Researcher: The target is a DUF4279 domain-containing protein from Bacillota: MDNTNVLVDFRIIGDNYNIQEITDILLIKPSRYWKSGDDILQTGRKYDCTEWIFSTGYEETLDISTQIKKIKSIFLEKSNQLVSLREKYNLKYCIEIVIKIENNAVPAIYLDSEIINFAAIIGATFDFDTYINF

The starting nanobody, numbered sequentially along its chain, is: QVQLVESGGGLVQPGGSLRLSCAASRSSFSLLDFGWYRQAPGKERESVASHERKGKTYYADSVKGRFTISRDNAKNTVYLQMNSLKPEDTAVYYCTTHDYFSQEVSWGQGTQVTVSS

Here is the predicted structure of the unmutated complex.
């Protein structure tokens, strides 16, 4: 039987920007990426934007903070680079929190002041994607 | 991996209707992108319709207006309603999934649809 698990993605979203430059400046290898015009798997559609994505992968937890901590440890020190890249390419940043709820076990949802301030500095949004399995 | 079981195929006359079902065996159904593909003998497999996790749908031009994809998250099932069937729709129809976050892909074993008078 599966248990509630949480994944956090840091998404860098924009038009036709240079994926390799992002990787080179941040010194962080993306978990996945696509370019505008690439095929969206299994759908017959194409992406209409470019994204660079770092993912924590799924982890069983009842506290989203355990996954957000991984994002903080990697990206907090990159604030200046992220601000510069945003201005250069007119990027949007998104911290996407994916919650797969099993057995009605809803995790604690807590954002500390450190991640909130980081998101504000770089202009990132939070996006909560909650999926309930019955 | 998600296990997928298609059903609802069969023999039907031109102008008839069929509803295909694809039941998923495991959790996290609502986060998956689903697609229906088909393959006629001697042809390449082609996309027919898809239903993304956030609700966007796609239809191939050849079926637009005749086919409707839908999902029922409570039943872990995706459907393909096929109306106004033509002999050209004859193929093995495959259900497939894509997990946007893990990038995992799964395929069903297929169900035969035959449209003939």
């Amino acid at each position: 039987m599966d248990n509630t698990n949480v994944l956090v993605d840091f998404r860098i979203i924009g038009d036709n920007y240079n994926i390799q430059e992002i990787t080179d400046i941040l010194l962080i290898k993306p978990s996945r990426y696509w370019k505008s015009g690439d095929d969206i798997l299994q759908t017959g559609r194409k992406y209409d934007c470019t994204e660079w994505i770092f993912s924590t992968g799924y982890e069983e937890t009842l506290d989203i903070s355990t996954q957000i901590k991984k994002i903080k440890s990697i990206f907090l020190e990159k604030s200046n680079q992220l601000v510069s890249l945003r201005e250069k390419y007119n990027l949007k940043y998104c911290i996407e929190i994916v919650i797969k709820i099993e057995n009605n076990a809803v995790p604690a949802i807590y954002l500390d002041s450190e991640i909130i301030n980081f998101a504000a500095i770089i202009g990132a949004t939070f996006d909560f994607d909650t999926y309930i399995n019955f | 991996q998600v296990q997928l079981v298609e059903s609802g195929g069969g023999l039907v006359q031109p102008g008839g209707s069929l509803r295909l079902s694809c039941a998923a065996s495991r959790s996290s159904f609502s986060l998956l992108d689903f697609g229906w593909y088909r393959q006629a003998p001697g042809k390449e497999r082609e996309s027919v319709a898809s239903h993304e996790r956030k609700g966007k749908t796609y239809y191939a031009d050849s079926v637009k207006g005749r086919f409707t994809i839908s999902r029922d998250n409570a039943k872990n099932t995706v459907y393909l309603q096929m109306n106004s069937l033509k002999p050209e729709d004859t193929a093995v129809y495959y259900c497939t999934t894509h997990d946007y976050f893990s990038q995992e892909v799964s395929w069903g074993q297929g169900t035969q649809v035959t449209v003939s008078s």

Modeller: Every structure and binding outcome here is computed, and none is measured in an assay.

Researcher: True or false: S30T weakens the nanobody's predicted binding.

Modeller: False, it barely shifts. In CDR1, S30 only grazes target Y131 and I132, while threonine hydrogen-bonds to N133 and the I132 backbone. Binder R53 loses its salt bridge to target E96, which may offset the gain. The starting design remains the current lead.

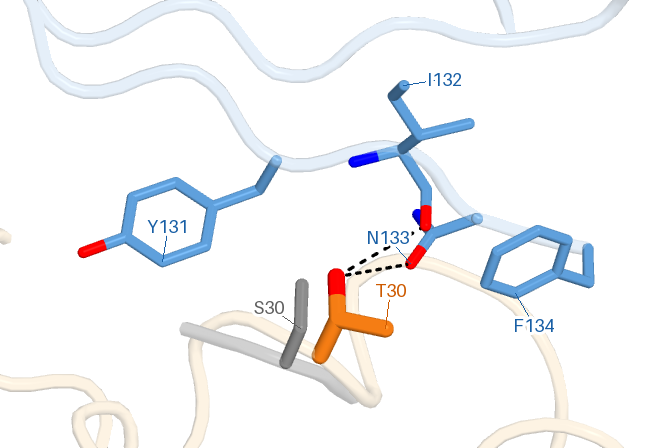
S30T beside target Y131, I132 and N133, with the old side chain gray, the new one orange and target residues blue. Each close-up shows one of several predicted models, with close polar atoms joined by dashes; a bond that most other predictions lack is treated as absent in the text.

Researcher: What would you anticipate from S102T?

Modeller: A predicted improvement. S102 in CDR3 has no steady contact, whereas threonine packs against target Y58, plausibly helped by its extra methyl group. This variant becomes the current lead.

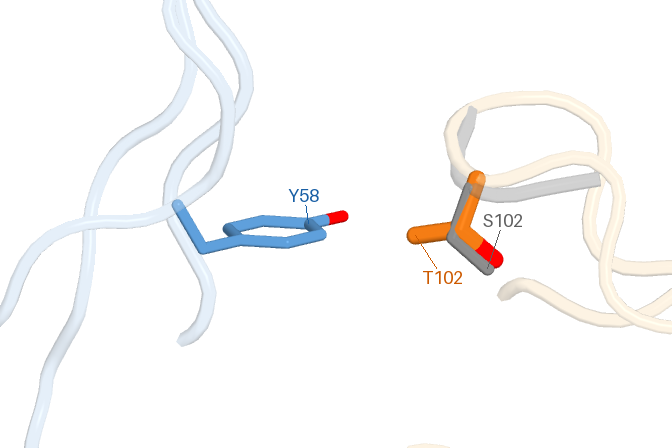
S102T beside target Y58.

Researcher: Is F34M/G35R a stronger or weaker binder than the current lead?

Modeller: Weaker, by prediction. Both original CDR1 residues just brush target Q42. Methionine makes no steady contact, and arginine lies against T43, its positive charge near target R45. Binder S50 also loses its hold on T43. Repulsion and crowding may contribute, though the substitutions cannot be judged separately.

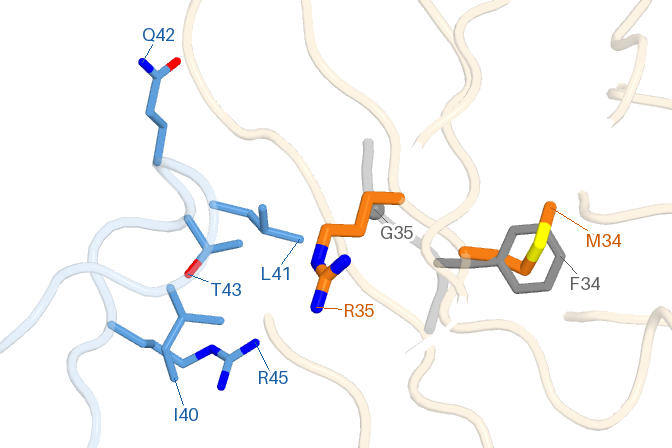
F34M/G35R near target Q42, T43 and R45.

Researcher: If we make R53Y/V105L, do we lose affinity?

Modeller: Yes, predicted affinity falls, and the nanobody docks differently. R53 in CDR2 hydrogen-bonds to target Y131, while tyrosine instead meets L7, D9 and R32, hydrogen-bonding to D9. In CDR3, valine's packing on target Q42 gives way to leucine's faint touch on L41. The new contacts apparently do not repay the old.

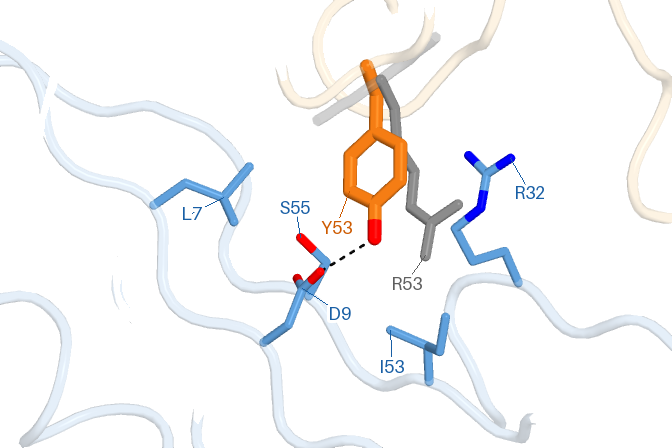
R53Y near target L7, D9 and R32, with the two binders overlaid.

Researcher: True or false: S27R/F29Y weakens binding.

Modeller: False, predicted binding hardly moves. Both CDR1 side chains end up with less contact to target N133, while binder R53 gains a salt bridge to target D129. These side chains seem peripheral, and we keep the current lead.

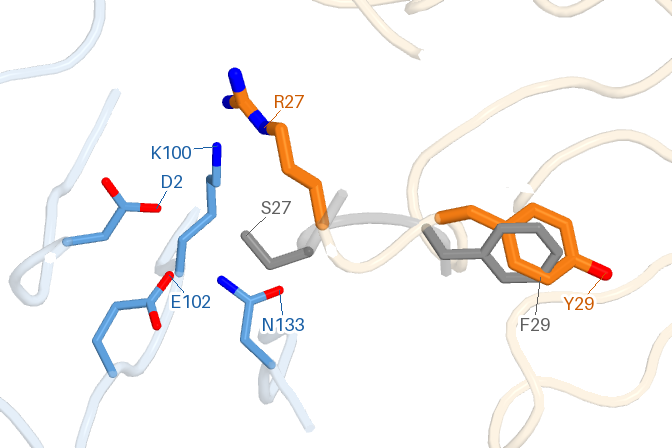
S27R/F29Y near target D2 and N133.

Researcher: What outcome would you expect from H98F/Y100L?

Modeller: A large predicted decline, with no reliable docking. In the current lead's CDR3, H98 packs on target L41 and Q42, while Y100 rests on W34 and hydrogen-bonds through its backbone to R32. Without a trustworthy structure, the cause stays unclear.

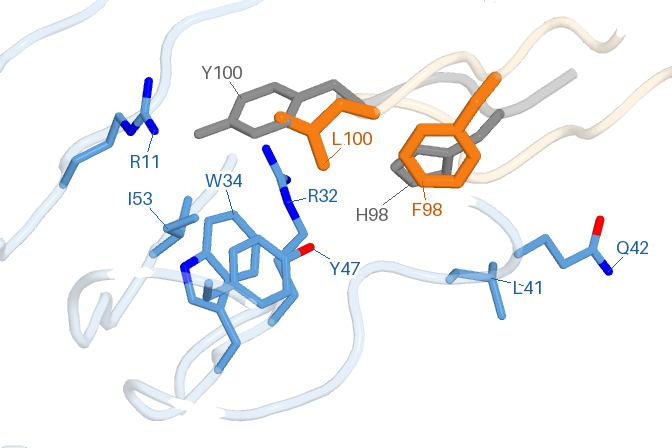
H98F/Y100L near target R32, W34, L41 and Q42.

Researcher: Is R26P stronger or weaker than the current lead?

Modeller: Neither, it is predicted to be about level. Position 26 in CDR1 makes no steady target contact as arginine or proline, probably explaining the tolerance. It is not carried forward.

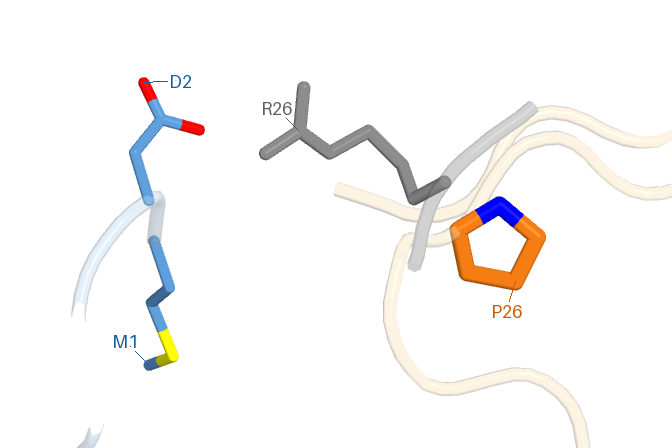
R26P near target M1 and D2.

Researcher: Does Y58L/F101R cost us affinity?

Modeller: Yes, predicted affinity falls steeply, and no convincing complex emerges. Binder Y58 in CDR2 lies against target G44 and R45. F101 in CDR3 covers target L7, E96 and V98, with a backbone hydrogen bond to R32. Removing both rings and putting a charge on a largely nonpolar patch could explain it.

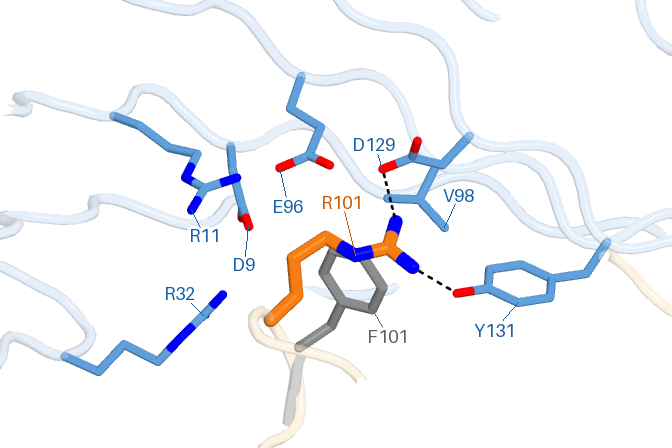
F101R near target R32, E96 and V98.

Researcher: True or false: K54Y/V105T makes a weaker binder.

Modeller: True, far weaker in the prediction, with its placement uncertain. K54 in CDR2 forms a salt bridge with target D129, which tyrosine cannot do. Threonine adds polarity where V105 packs on target Q42. Either could be responsible.

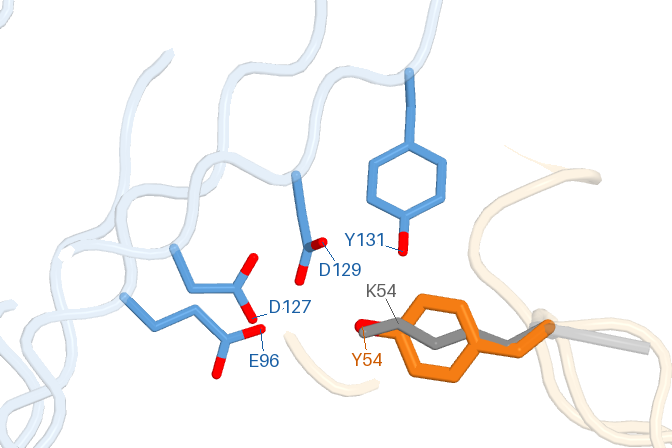
K54Y near target D127 and D129, with the two designs overlaid.

Researcher: If you tried Y100I/T102G, what would you anticipate?

Modeller: A severe predicted decline, without a dependable binding mode. Isoleucine replaces the ring resting on target W34, and glycine removes the side chain that meets target Y58. Glycine may also loosen CDR3, but neither effect is isolated.

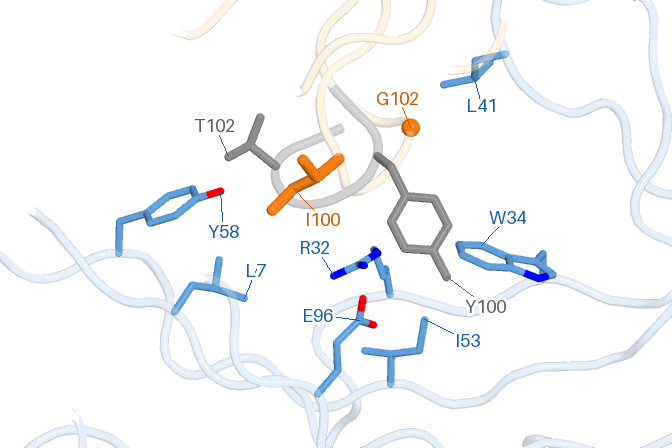
Y100I/T102G near target W34 and Y58, with the two designs overlaid.

Researcher: How does S30T/L31V compare with the current lead, stronger or weaker?

Modeller: Stronger, by prediction. Where serine grazes target Y131, T30 packs on Y131 and I132 and hydrogen-bonds to N133 and the I132 backbone. V31 keeps leucine's packing on target K100 and Y131, and the binder's F29 backbone gains a hydrogen bond to N133. Since S30T alone changes little in the starting design, the smaller valine may help CDR1 settle against this strand. Both substitutions join the current lead.

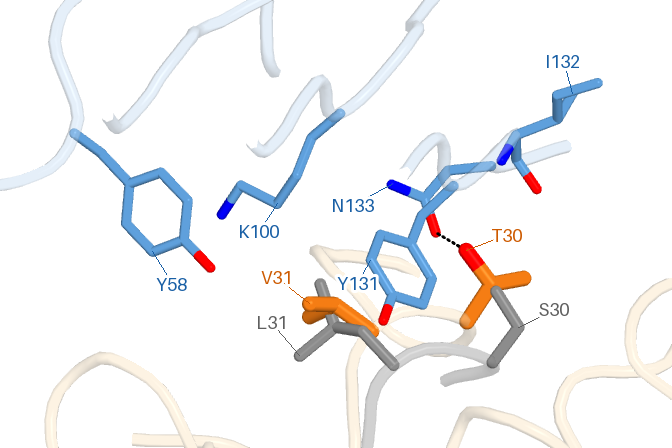
S30T/L31V beside target K100, Y131, I132 and N133.

Researcher: If we make T96Q, do we lose affinity?

Modeller: No, predicted affinity holds. T96 in CDR3 packs and hydrogen-bonds with target Q42, whereas glutamine only skims L41. Binder S50 also releases target T43, and binder K54 loses a salt bridge to D127. The contacts do not explain why this costs so little. The current lead stays.

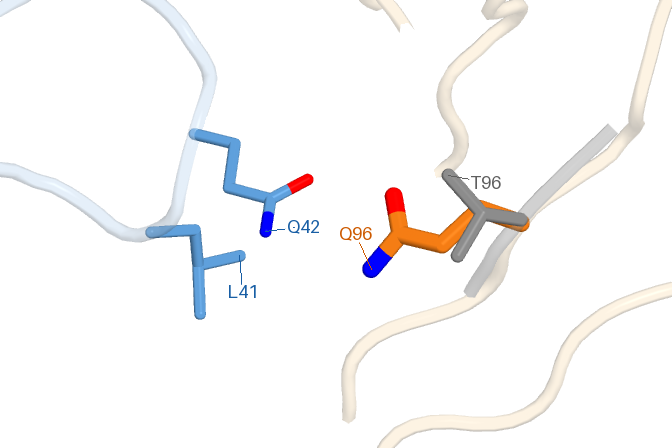
T96Q near target L41 and Q42.

Researcher: True or false: H98V/V105D weakens binding.

Modeller: True, predicted binding is much weaker. Binder V98 still packs on target L41 but lacks histidine's Q42 contact and its hydrogen bond to the L41 backbone. Aspartate abandons V105's packing on Q42, and CDR1 loses contacts with target I132 and N133. A charge may be ill-suited to position 105, though this pair cannot establish that.

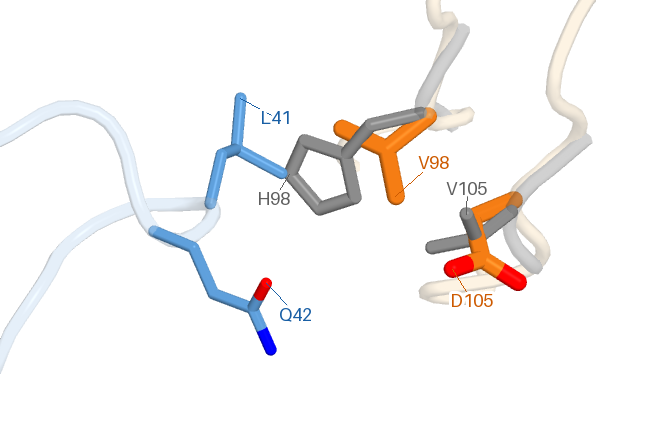
H98V/V105D near target L41 and Q42.

Researcher: What would you expect from H98V/Y100P?

Modeller: A predicted improvement, making this the current lead. Binder V98 lacks histidine's hydrogen bond but packs on both target L41 and Q42. Proline gives up tyrosine's W34 packing and R32 hydrogen bond, while neighbouring binder D99 gains contact with target Y58. Proline may stiffen CDR3 in a useful shape, although neither substitution is tested alone. The result suggests that the previous decline owes more to V105D, and that position 100 need not be aromatic.

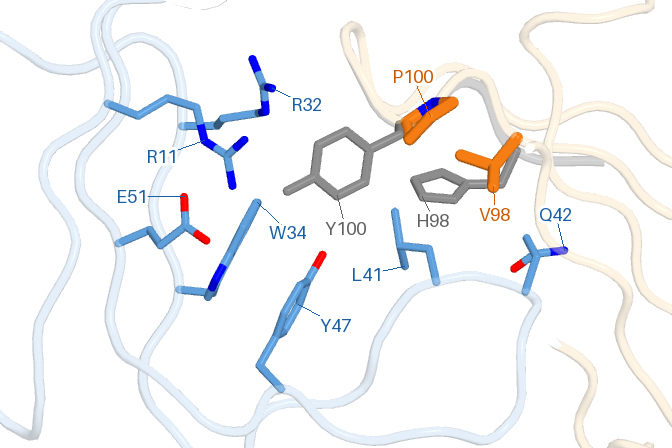
H98V/Y100P near target R32, W34, L41 and Q42.

Researcher: Is S27K/T97H stronger or weaker than the current lead?

Modeller: Neither, they are predicted to be on par. Serine scarcely reaches target D2, whereas lysine forms a salt bridge with it, perhaps too exposed to add much. Position 97 in CDR3 only brushes target Q42 either way. Neither substitution is kept.

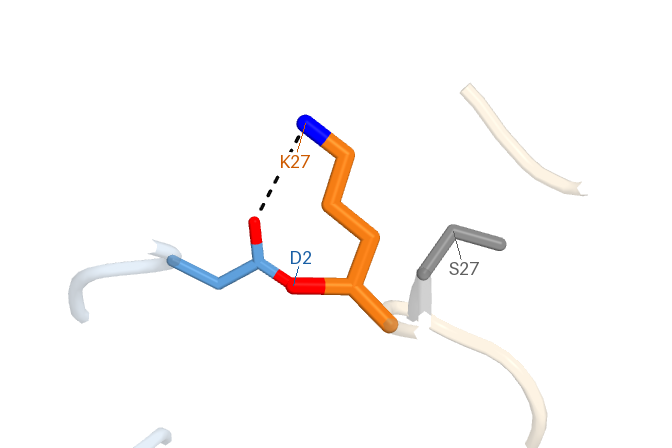
S27K beside target D2.

Researcher: Do we lose affinity with R53M/Y58H?

Modeller: Yes, predicted affinity drops sharply, and no credible docking remains. Methionine cannot reproduce R53's hydrogen bond to target Y131, and histidine offers target G44 and R45 a smaller ring than tyrosine. Either CDR2 change could matter.

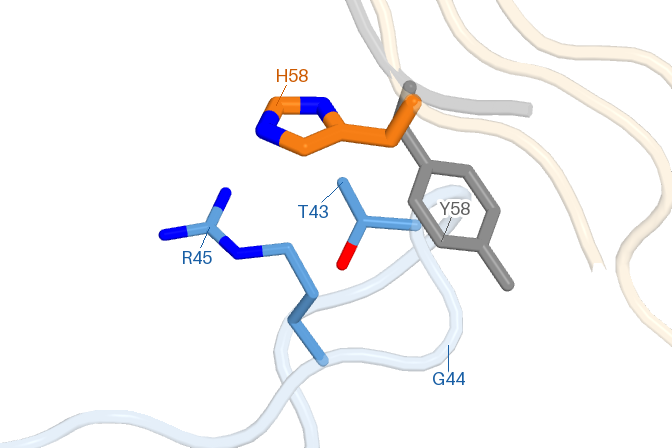
Y58H near target T43, G44 and R45.

Researcher: True or false: G35W/Q103N makes a weaker binder.

Modeller: True, it is predicted to be weaker. Tryptophan packs on target L41 and T43, but binder S50 and E52 lose their T43 contacts, suggesting crowding, as with G35R. In CDR3, Q103 packs on target R32 and L41, while the shorter asparagine hardly reaches R32. This pair is not kept.

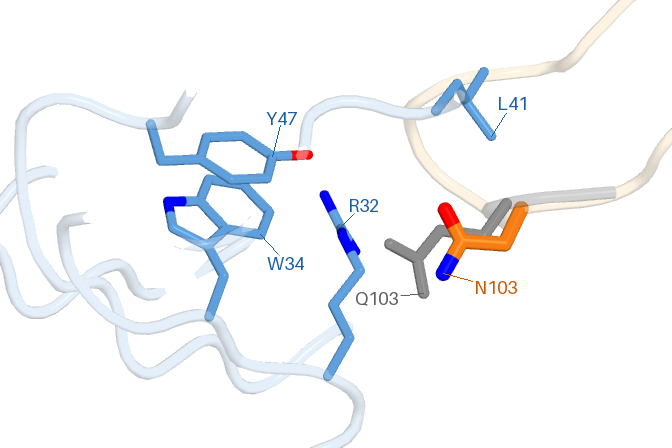
Q103N near target R32 and L41.

Researcher: Which design comes out best overall?

Modeller: The one carrying S30T/L31V/H98V/Y100P/S102T. It is predicted to bind far better than the start, with moderate confidence in its interface: QVQLVESGGGLVQPGGSLRLSCAASRSSFTVLDFGWYRQAPGKERESVASHERKGKTYYADSVKGRFTISRDNAKNTVYLQMNSLKPEDTAVYYCTTVDPFTQEVSWGQGTQVTVSS

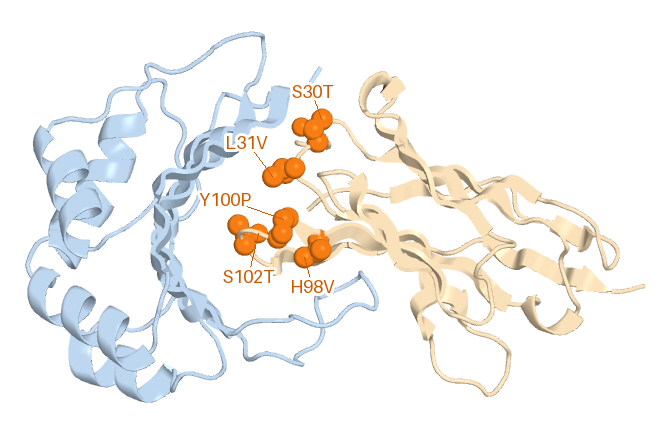
The final complex, with the target pale blue, the binder pale orange and side chains that differ from the start as orange spheres.

Researcher: What does this target want from a binder?

Modeller: The predictions favor compact side chains along the target's Y131 to N133 strand, with binder T30 supplying hydrogen bonds and V31 packing beside it. In CDR3, they favor T102 against target Y58, and V98 paired with P100. Binder V98 and V105 give the target's L41 and Q42 loop small nonpolar partners.

They also favor retaining binder F101 over target L7 and V98, binder Y58 against G44 and R45, R53 hydrogen-bonded to Y131, and K54's positive charge near D129. That evidence comes from paired substitutions, so individual contributions are uncertain.

They argue against bulk at binder position 35, charge at 101 or 105, and removing the side chain at 102. Extra contacts at the edge, such as a salt bridge to target D2, bring little predicted benefit.